Designing a nanobody against a MarR-type protein

The target is the HTH marR-type domain-containing protein from Streptosporangiales.

Target sequence: MTRGAQTRPGQGRARAYHRDVTTPSSAEPAVWRTLLRAQVLISRRLQALLLAEHDLALGSYEVLRHLGESPNGKLRMNDLADRVLLSRSGLTRLVDRMQREGLVARASCASDARGLFAVLTPAGRARLDAATPTYQQAVREYLLSRLDQDDLEQFGVILDKLADEPACVP

Starting nanobody, numbered sequentially rather than by an antibody scheme: EVQLVESGGGLVQPGGSLTLSCAASGFTFSTYNMAWYRQAPGKKRELVAFIDTDGLTAYMDSVKGRFTISRDNAKNSVYLQMNSLRAEDTAVYYCAAYHYKSGLDSWGQGTLVTVSS

Predicted starting complex, target first:
Amino acid sequence: MTRGAQTRPGQGRARAYHRDVTTPSSAEPAVWRTLLRAQVLISRRLQALLLAEHDLALGSYEVLRHLGESPNGKLRMNDLADRVLLSRSGLTRLVDRMQREGLVARASCASDARGLFAVLTPAGRARLDAATPTYQQAVREYLLSRLDQDDLEQFGVILDKLADEPACVP
Amino acid sequence: EVQLVESGGGLVQPGGSLTLSCAASGFTFSTYNMAWYRQAPGKKRELVAFIDTDGLTAYMDSVKGRFTISRDNAKNSVYLQMNSLRAEDTAVYYCAAYHYKSGLDSWGQGTLVTVSS
Repeated sequence: MTRGAQTRPGQGRARAYHRDVTTPSSAEPAVWRTLLRAQVLISRRLQALLLAEHDLALGSYEVLRHLGESPNGKLRMNDLADRVLLSRSGLTRLVDRMQREGLVARASCASDARGLFAVLTPAGRARLDAATPTYQQAVREYLLSRLDQDDLEQFGVILDKLADEPACVP
Repeated sequence: EVQLVESGGGLVQPGGSLTLSCAASGFTFSTYNMAWYRQAPGKKRELVAFIDTDGLTAYMDSVKGRFTISRDNAKNSVYLQMNSLRAEDTAVYYCAAYHYKSGLDSWGQGTLVTVSS
């Protein structure tokens, strides 16, 4: 006598919610929130390390890194904002602070009225070079040690689907 | 053996003008960004003006409209035209060169600018 207390009429309702592949599931919002949380946690760890060892905020390091990776050590302000994932106003405040510290300069060209640039200074280059080994080691320790080779390969495939366009600056 | 030699400093009255020059040698001048810095007594050395290899310029706020940086790659020289000088502009002015990729930072010995009556 087991009417299988688990085989009640709710079986049909349980099947109605048990769809993983072809329709959105209740896990969908959790995945998105977990992605955001992981980014925040990793960024906080990088920030703490950069501040402790170099007195350099992560956002400031990211500005320096993107400028240092560009061909001539400069980027248009709009292009820099896109790369560091800040609003233009958020970037302006960050660059103001970095300019006061002598790490970045704003530059313009008379022939391009909308061509405001951020430029890496000699002091900014020196700060970038000093902090980069710490940053690279931290990325290896905080992110890559948490994932095995299969995880990394699958994560790369997933991220490529999400970011399937070239990182370009006009 | 990078060498940067500043000249043109001196004593000038408020409202006056000076042109600083910096002659460079020992590197391929046209591939380097050039800058003028200044240091007043008891203060940090600060960026005054900057010019990159493409002719982009930047100025600190207090000198915009009064100072003009320029370069002449044929003469391996960078200039700072200083107009409407104020007492606050009194400082030792330094020429600096750097390449964004190498991070090399080279300085001249400086030239004194004194603005007083």

Nothing here is measured in a lab; every structure and every effect on binding is a computed prediction.

Is Y98I expected to increase the binder's affinity for the target? No, a decrease is expected, so the starting design remains the incumbent, the best so far and the basis of the next variant. In the binder's CDR3, Y98 hydrogen-bonds to the backbone of target L120 and rests against T121 and P122. Isoleucine has neither the hydroxyl nor the ring, a plausible cost, although the variant cannot be placed reliably on the target.

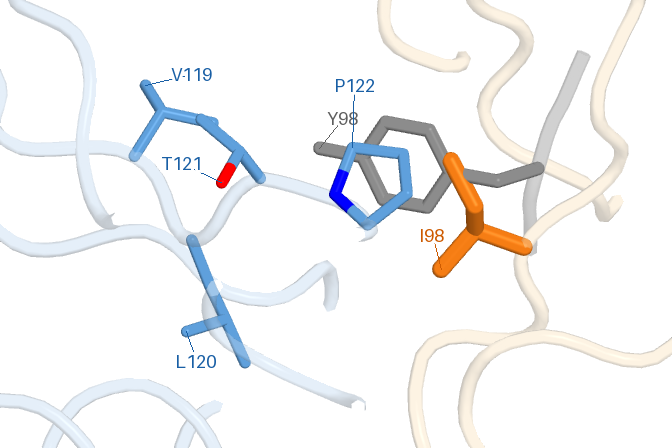
Y98I beside target L120, T121 and P122, with the old side chain gray, the new one orange and target residues blue. The close-ups each come from a single predicted structure, whose polar contacts are dashed; only those that persist from model to model count as bonds in the text.

If you try Y98N with D105I, what would you anticipate for binding? A predicted decline. Asparagine is probably too short to replace the tyrosine's contacts, while D105, also in CDR3, only grazes target P122. With no dependable model of the complex, the two effects cannot be separated.

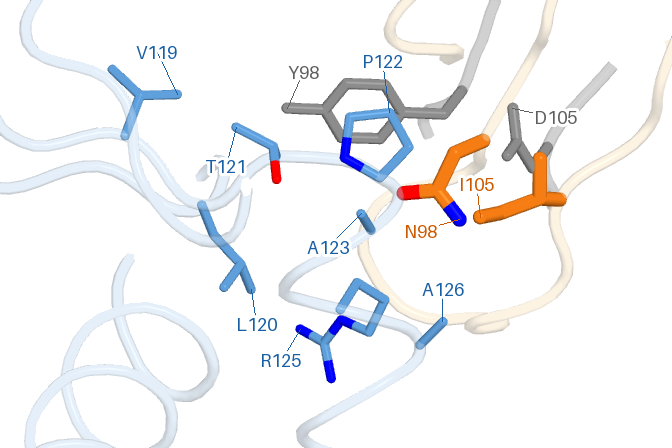
Y98N and D105I near target L120, T121, P122 and R125.

Which tag fits Y100F with K101F: better, worse or tie? Worse, by prediction. In CDR3, Y100 lies against the target's P71, N72 and G73, hydrogen-bonding to the P71 backbone and, through its own backbone, to target R125. Binder K101 only brushes R125. The pair removes a hydroxyl and a charge, but its binding geometry is uncertain and this variant alone cannot assign blame.

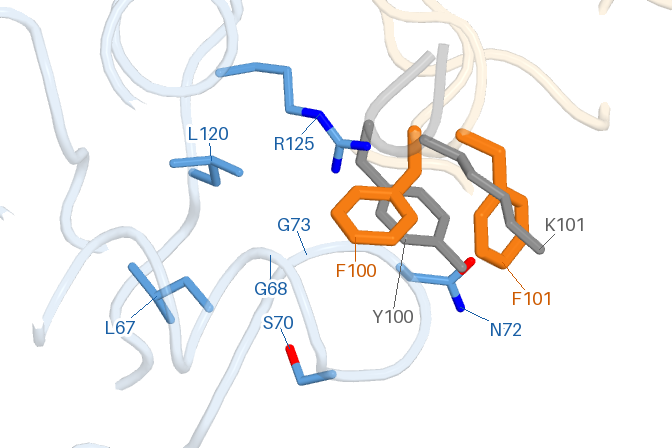
Y100F and K101F with target N72, G73, L120 and R125.

Does predicted binding get worse or better with K101S and G103P? Worse, most likely. Both original CDR3 residues make only glancing contact with target R125, and no trustworthy arrangement emerges for the variant. Proline may restrict the loop's shape, or the lysine's loss may matter.

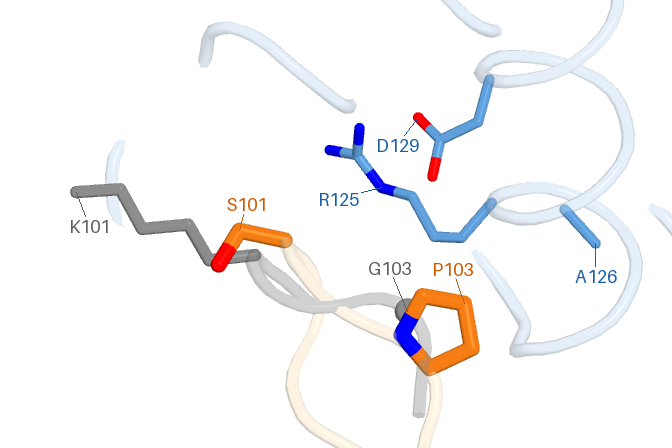
K101S and G103P near target R125, A126 and D129.

Is Y98V predicted to be a poorer binder than the incumbent? Yes, a poorer one. Its contacts cannot be modelled with confidence, but valine seems too small to cover target T121 and P122, and its side chain cannot hydrogen-bond to L120.

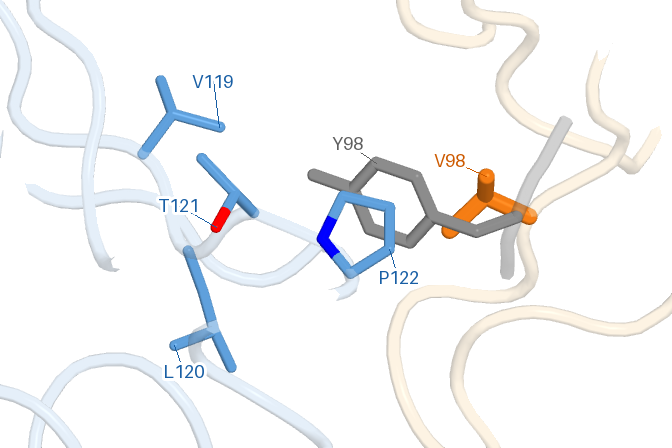
Y98V beside target V119, L120, T121 and P122.

Is Y98K expected to raise affinity? No, a drop is expected. Lysine offers length and a hydrogen-bond donor, yet again the binder finds no convincing placement. This suggests that the target surface around P122 prefers tyrosine's flat ring to a flexible, charged chain.

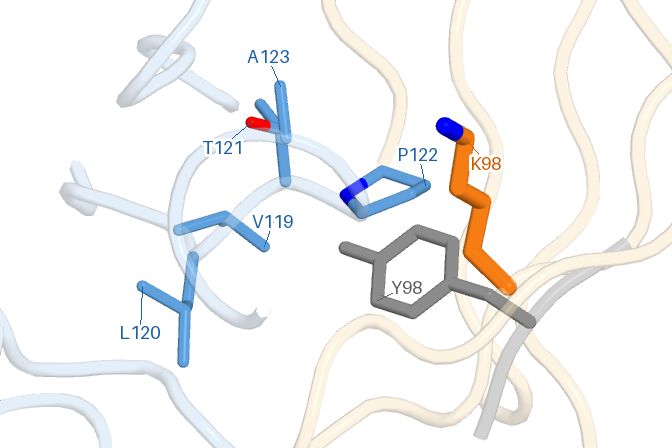
Y98K laid onto the earlier design's pose, near target L120, T121 and P122.

What would you anticipate from D105L? A predicted improvement, and this variant becomes the incumbent. The aspartate only skims target P122, and the leucine makes no persistent target contact, so direct contacts do not explain the gain. Trading a charge for a nonpolar side chain may help CDR3 settle.

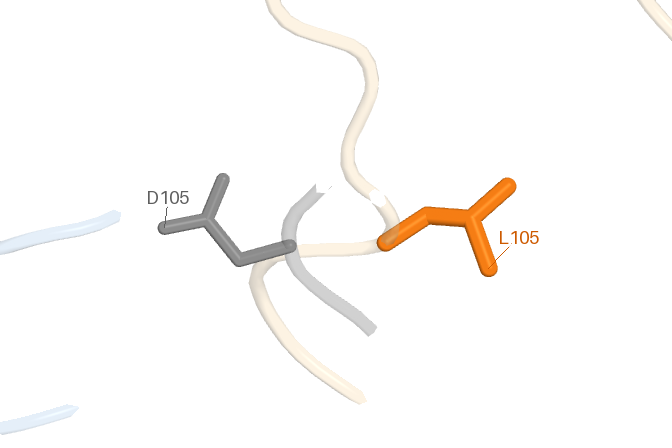
D105L, with the old binder laid onto the new pose and no target residue close enough to draw.

Would you tag G103T as better, worse or a tie? The prediction is worse. Threonine packs against target R125 and D129, where glycine hardly reaches R125. Binder L105 also meets target P122, and Y100 shifts its hydrogen bond from the backbone of target N72, its partner in the incumbent, to that of P71. The added contacts do not explain the decline; perhaps a side chain branched so near the backbone strains the loop.

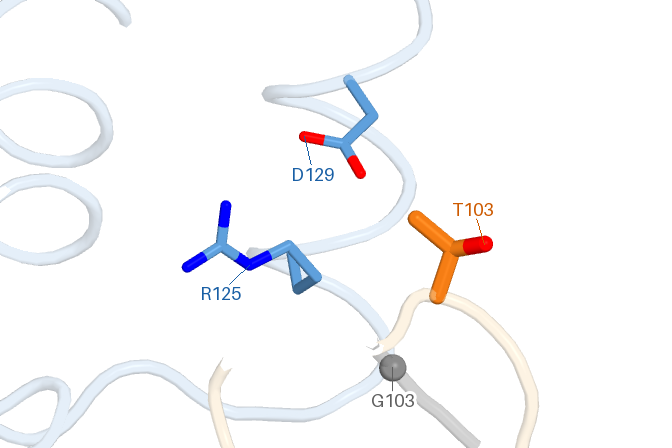
G103T beside target R125 and D129.

Does modelled binding get worse or better with Y100F alone? Better, most likely, and it joins D105L in the incumbent. Phenylalanine gives up the hydrogen bond to target N72 and the packing on P71, but stays against N72 and G73, reaches L120 and keeps the backbone bond to R125. Elsewhere, binder T57 gains a hydrogen bond to the backbone of target S108, and L105 packs against target P122. The hydroxyl appears dispensable, which casts suspicion on K101F in the earlier pair, though that variant also lacked L105.

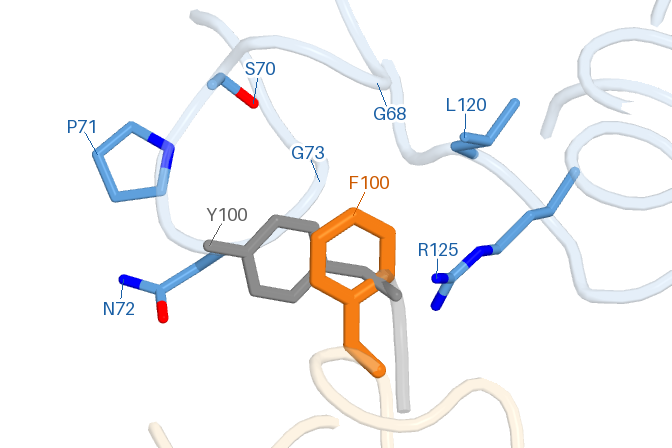
Y100F among target P71, N72, G73, L120 and R125.

Is F100Q a poorer binder than the incumbent? Yes, it is predicted to be far poorer. Glutamine keeps the contacts with target N72, G73 and R125, but replaces packing against L120 with a hydrogen bond to its backbone. Binder L105 also loses target P122. A new polar bond apparently cannot compensate for an aromatic ring here.

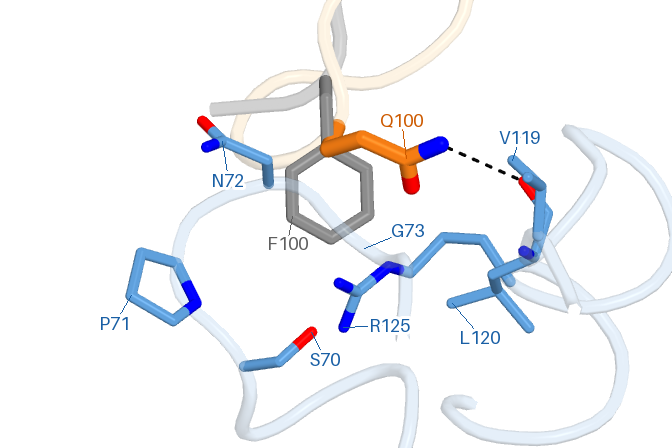
F100Q among target N72, G73, L120 and R125.

Are K101W and S102Q together expected to increase affinity? No, a large decrease is expected. In the incumbent, these CDR3 residues just brush target R125, with K101 also grazing P71. The variant has no reliable bound structure, so crowding by the larger side chains is only a guess.

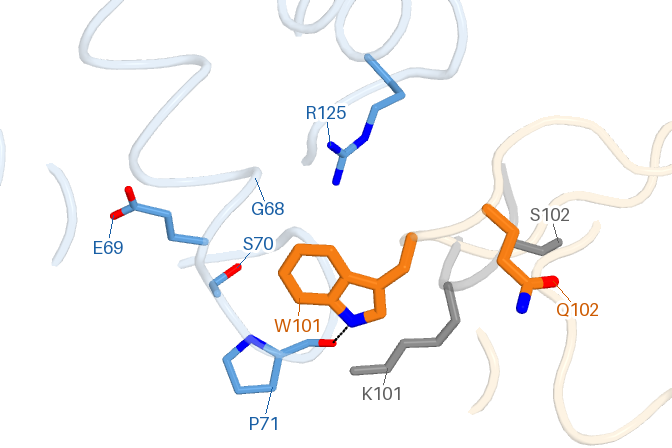
K101W and S102Q near target E69, S70, P71 and R125.

If you try A58W in CDR2, what outcome would you anticipate? A steep predicted decline. Alanine sits against A107 on a target strand, whereas tryptophan reaches target Q99, A105 and R106 and hydrogen-bonds to Q99. Binder F50 gains target A105, but three contacts disappear: the added T57 bond to target S108, F100 against target L120, and L105 against target P122. The bulky ring probably levers the binder out of its close fit.

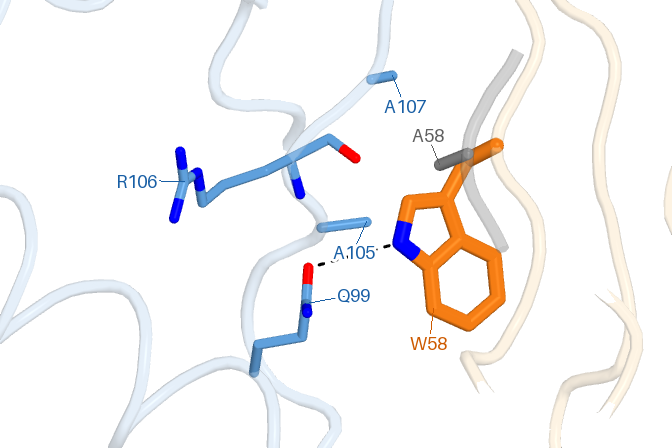
A58W with target Q99, A105, R106 and A107.

Is L56I better, worse or a tie? A predicted tie, so the incumbent keeps leucine. Both isomers at this CDR2 position nestle against target K74, S108, C109 and F117, and isoleucine adds A107. Binder N33 and T53 gain hydrogen bonds to target N72, while T57 loses one to target S108. The patch seems to accept either hydrophobic shape.

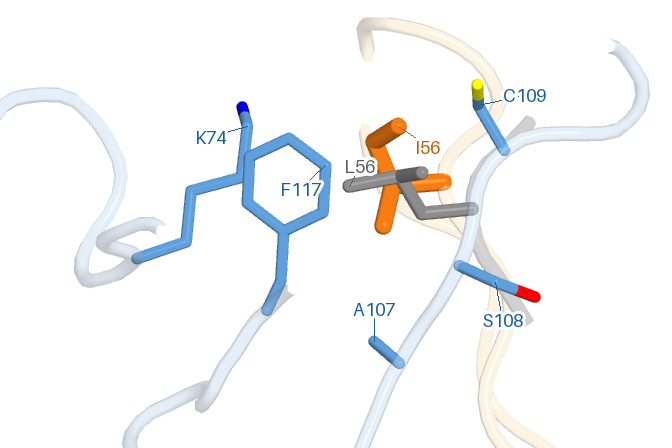
L56I against target K74, A107, S108, C109 and F117.

Does predicted binding get worse or better with G55T and Y98R? Much worse, most likely. In the incumbent, G55 of CDR2 scarcely meets target S108, and Y98 rests on target P122. The new contacts cannot be trusted. Arginine may be unwelcome near target R125, and the result fits the other losses of Y98, but G55T could contribute.

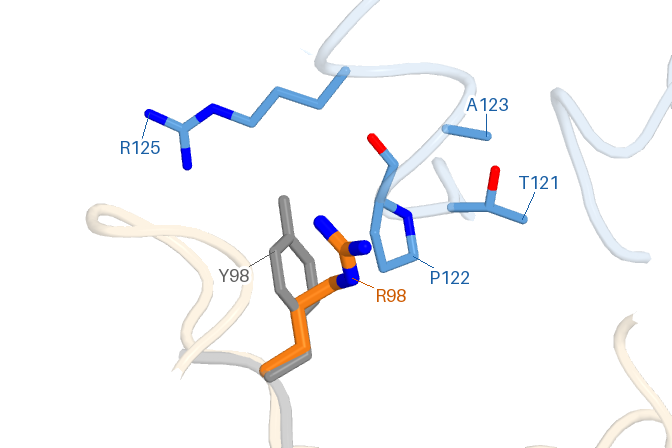
Y98R laid onto the earlier design's pose, near target T121, P122, A123 and R125.

Is the variant with D54G and F100Y a poorer binder than the incumbent? Yes, according to the prediction. Glycine removes a CDR2 salt bridge to target K74 and makes no lasting contact in return. Tyrosine regains target P71 and the N72 backbone bond but leaves L120; binder Y98 gains target T121 while L105 loses target P122. Since tyrosine already compares poorly with phenylalanine at 100, the cost of losing the salt bridge remains unknown.

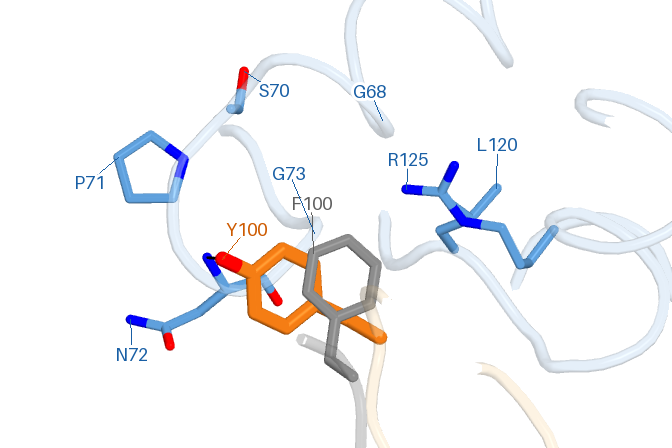
F100Y among target P71, N72, G73, L120 and R125.

Is S102Q on its own expected to increase affinity? No, a decrease is expected. Serine lightly touches target R125, whereas glutamine finds no stable partner. Binder T57 loses its added bond to target S108, and F100 and L105 lose target L120 and P122 respectively, suggesting a wider shift. The decline is milder than with K101W included, so that substitution probably adds harm.

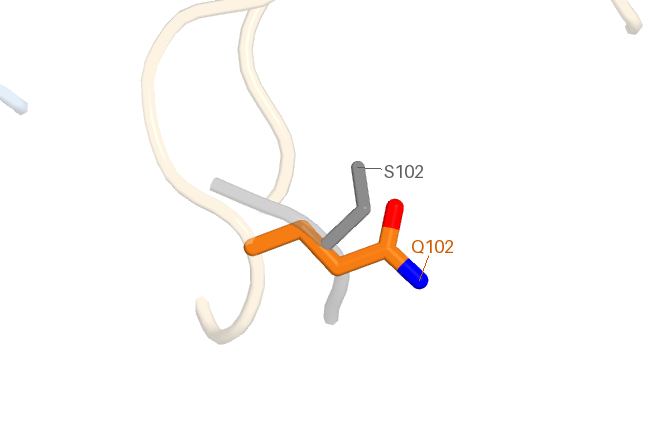
S102Q, with no target residue close enough to draw.

What would you anticipate from G55D together with G103N? A predicted improvement, and both enter the incumbent. Binder N103 packs against target R125, which glycine only grazes, and F100 trades packing on target L120 for R125. Binder D55 remains peripheral, brushing target C109 as well as S108, though its charge might complement target K74. Neither substitution can take the credit alone. Threonine at 103 also reaches R125, so if asparagine helps, its shape or backbone preferences probably matter.

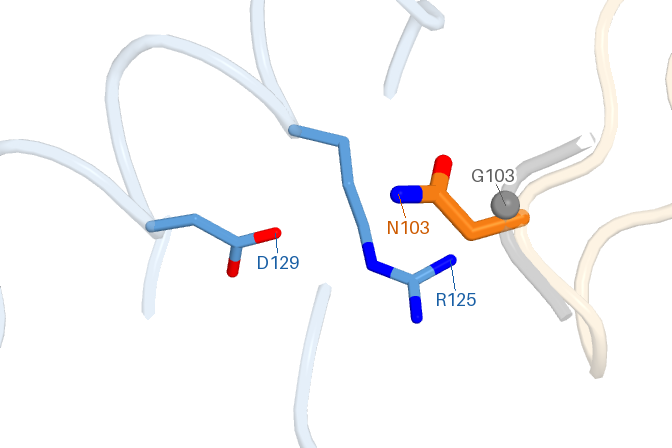
G103N beside target R125 and D129.

Which tag suits L105Y: better, worse or tie? Worse, as computed, so leucine stays. Both side chains lie against target P122, and the contacts offer no explanation. Tyrosine may be too large or too polar for this spot.

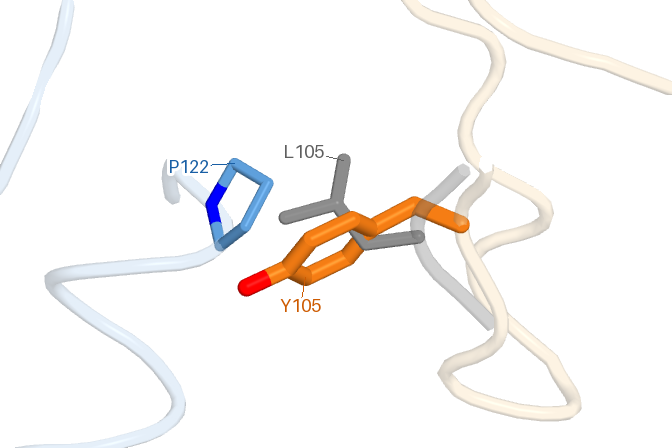
L105Y beside target P122.

The best design overall carries G55D, Y100F, G103N and D105L. It is predicted to bind far better than the starting nanobody, with moderate confidence in the modelled interface.

Final sequence: EVQLVESGGGLVQPGGSLTLSCAASGFTFSTYNMAWYRQAPGKKRELVAFIDTDDLTAYMDSVKGRFTISRDNAKNSVYLQMNSLRAEDTAVYYCAAYHFKSNLLSWGQGTLVTVSS

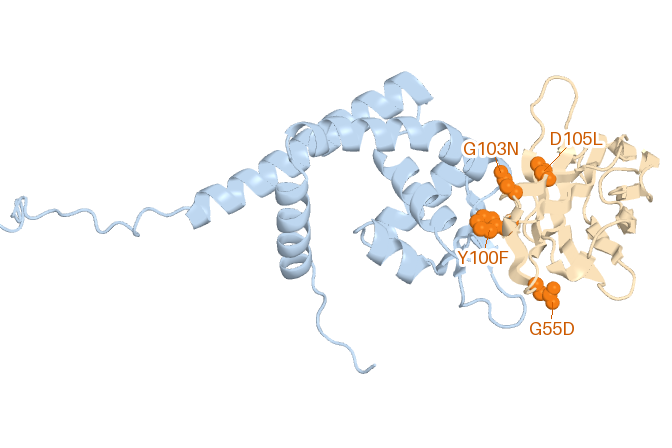
The whole final complex, with the target pale blue, the binder pale orange and the side chains that differ from the start as orange spheres.

The predictions favor a binder that holds this target with two loops. In CDR2, acidic D52 and D54 pair with target K74, F50 covers target V119, and T57 hydrogen-bonds to the backbone of target S108. These roles rest on modelled contacts, since none of the four is changed alone. Position 56 suits leucine or isoleucine, and position 58 favors small alanine over tryptophan beside target A107.

In CDR3, the predictions favor tyrosine at 98, which in the final design rests on target P122 and hydrogen-bonds to R125. They also favor phenylalanine at 100 against the target's P71 to G73 loop and R125, leucine at 105 beside target P122, and asparagine at 103 when paired with aspartate at 55. They argue against replacing binder Y98, putting glutamine at 100, threonine at 103 or tyrosine at 105, and enlarging 101 or 102. Extra contacts alone do not ensure better predicted binding, especially when they come at the expense of the fit elsewhere.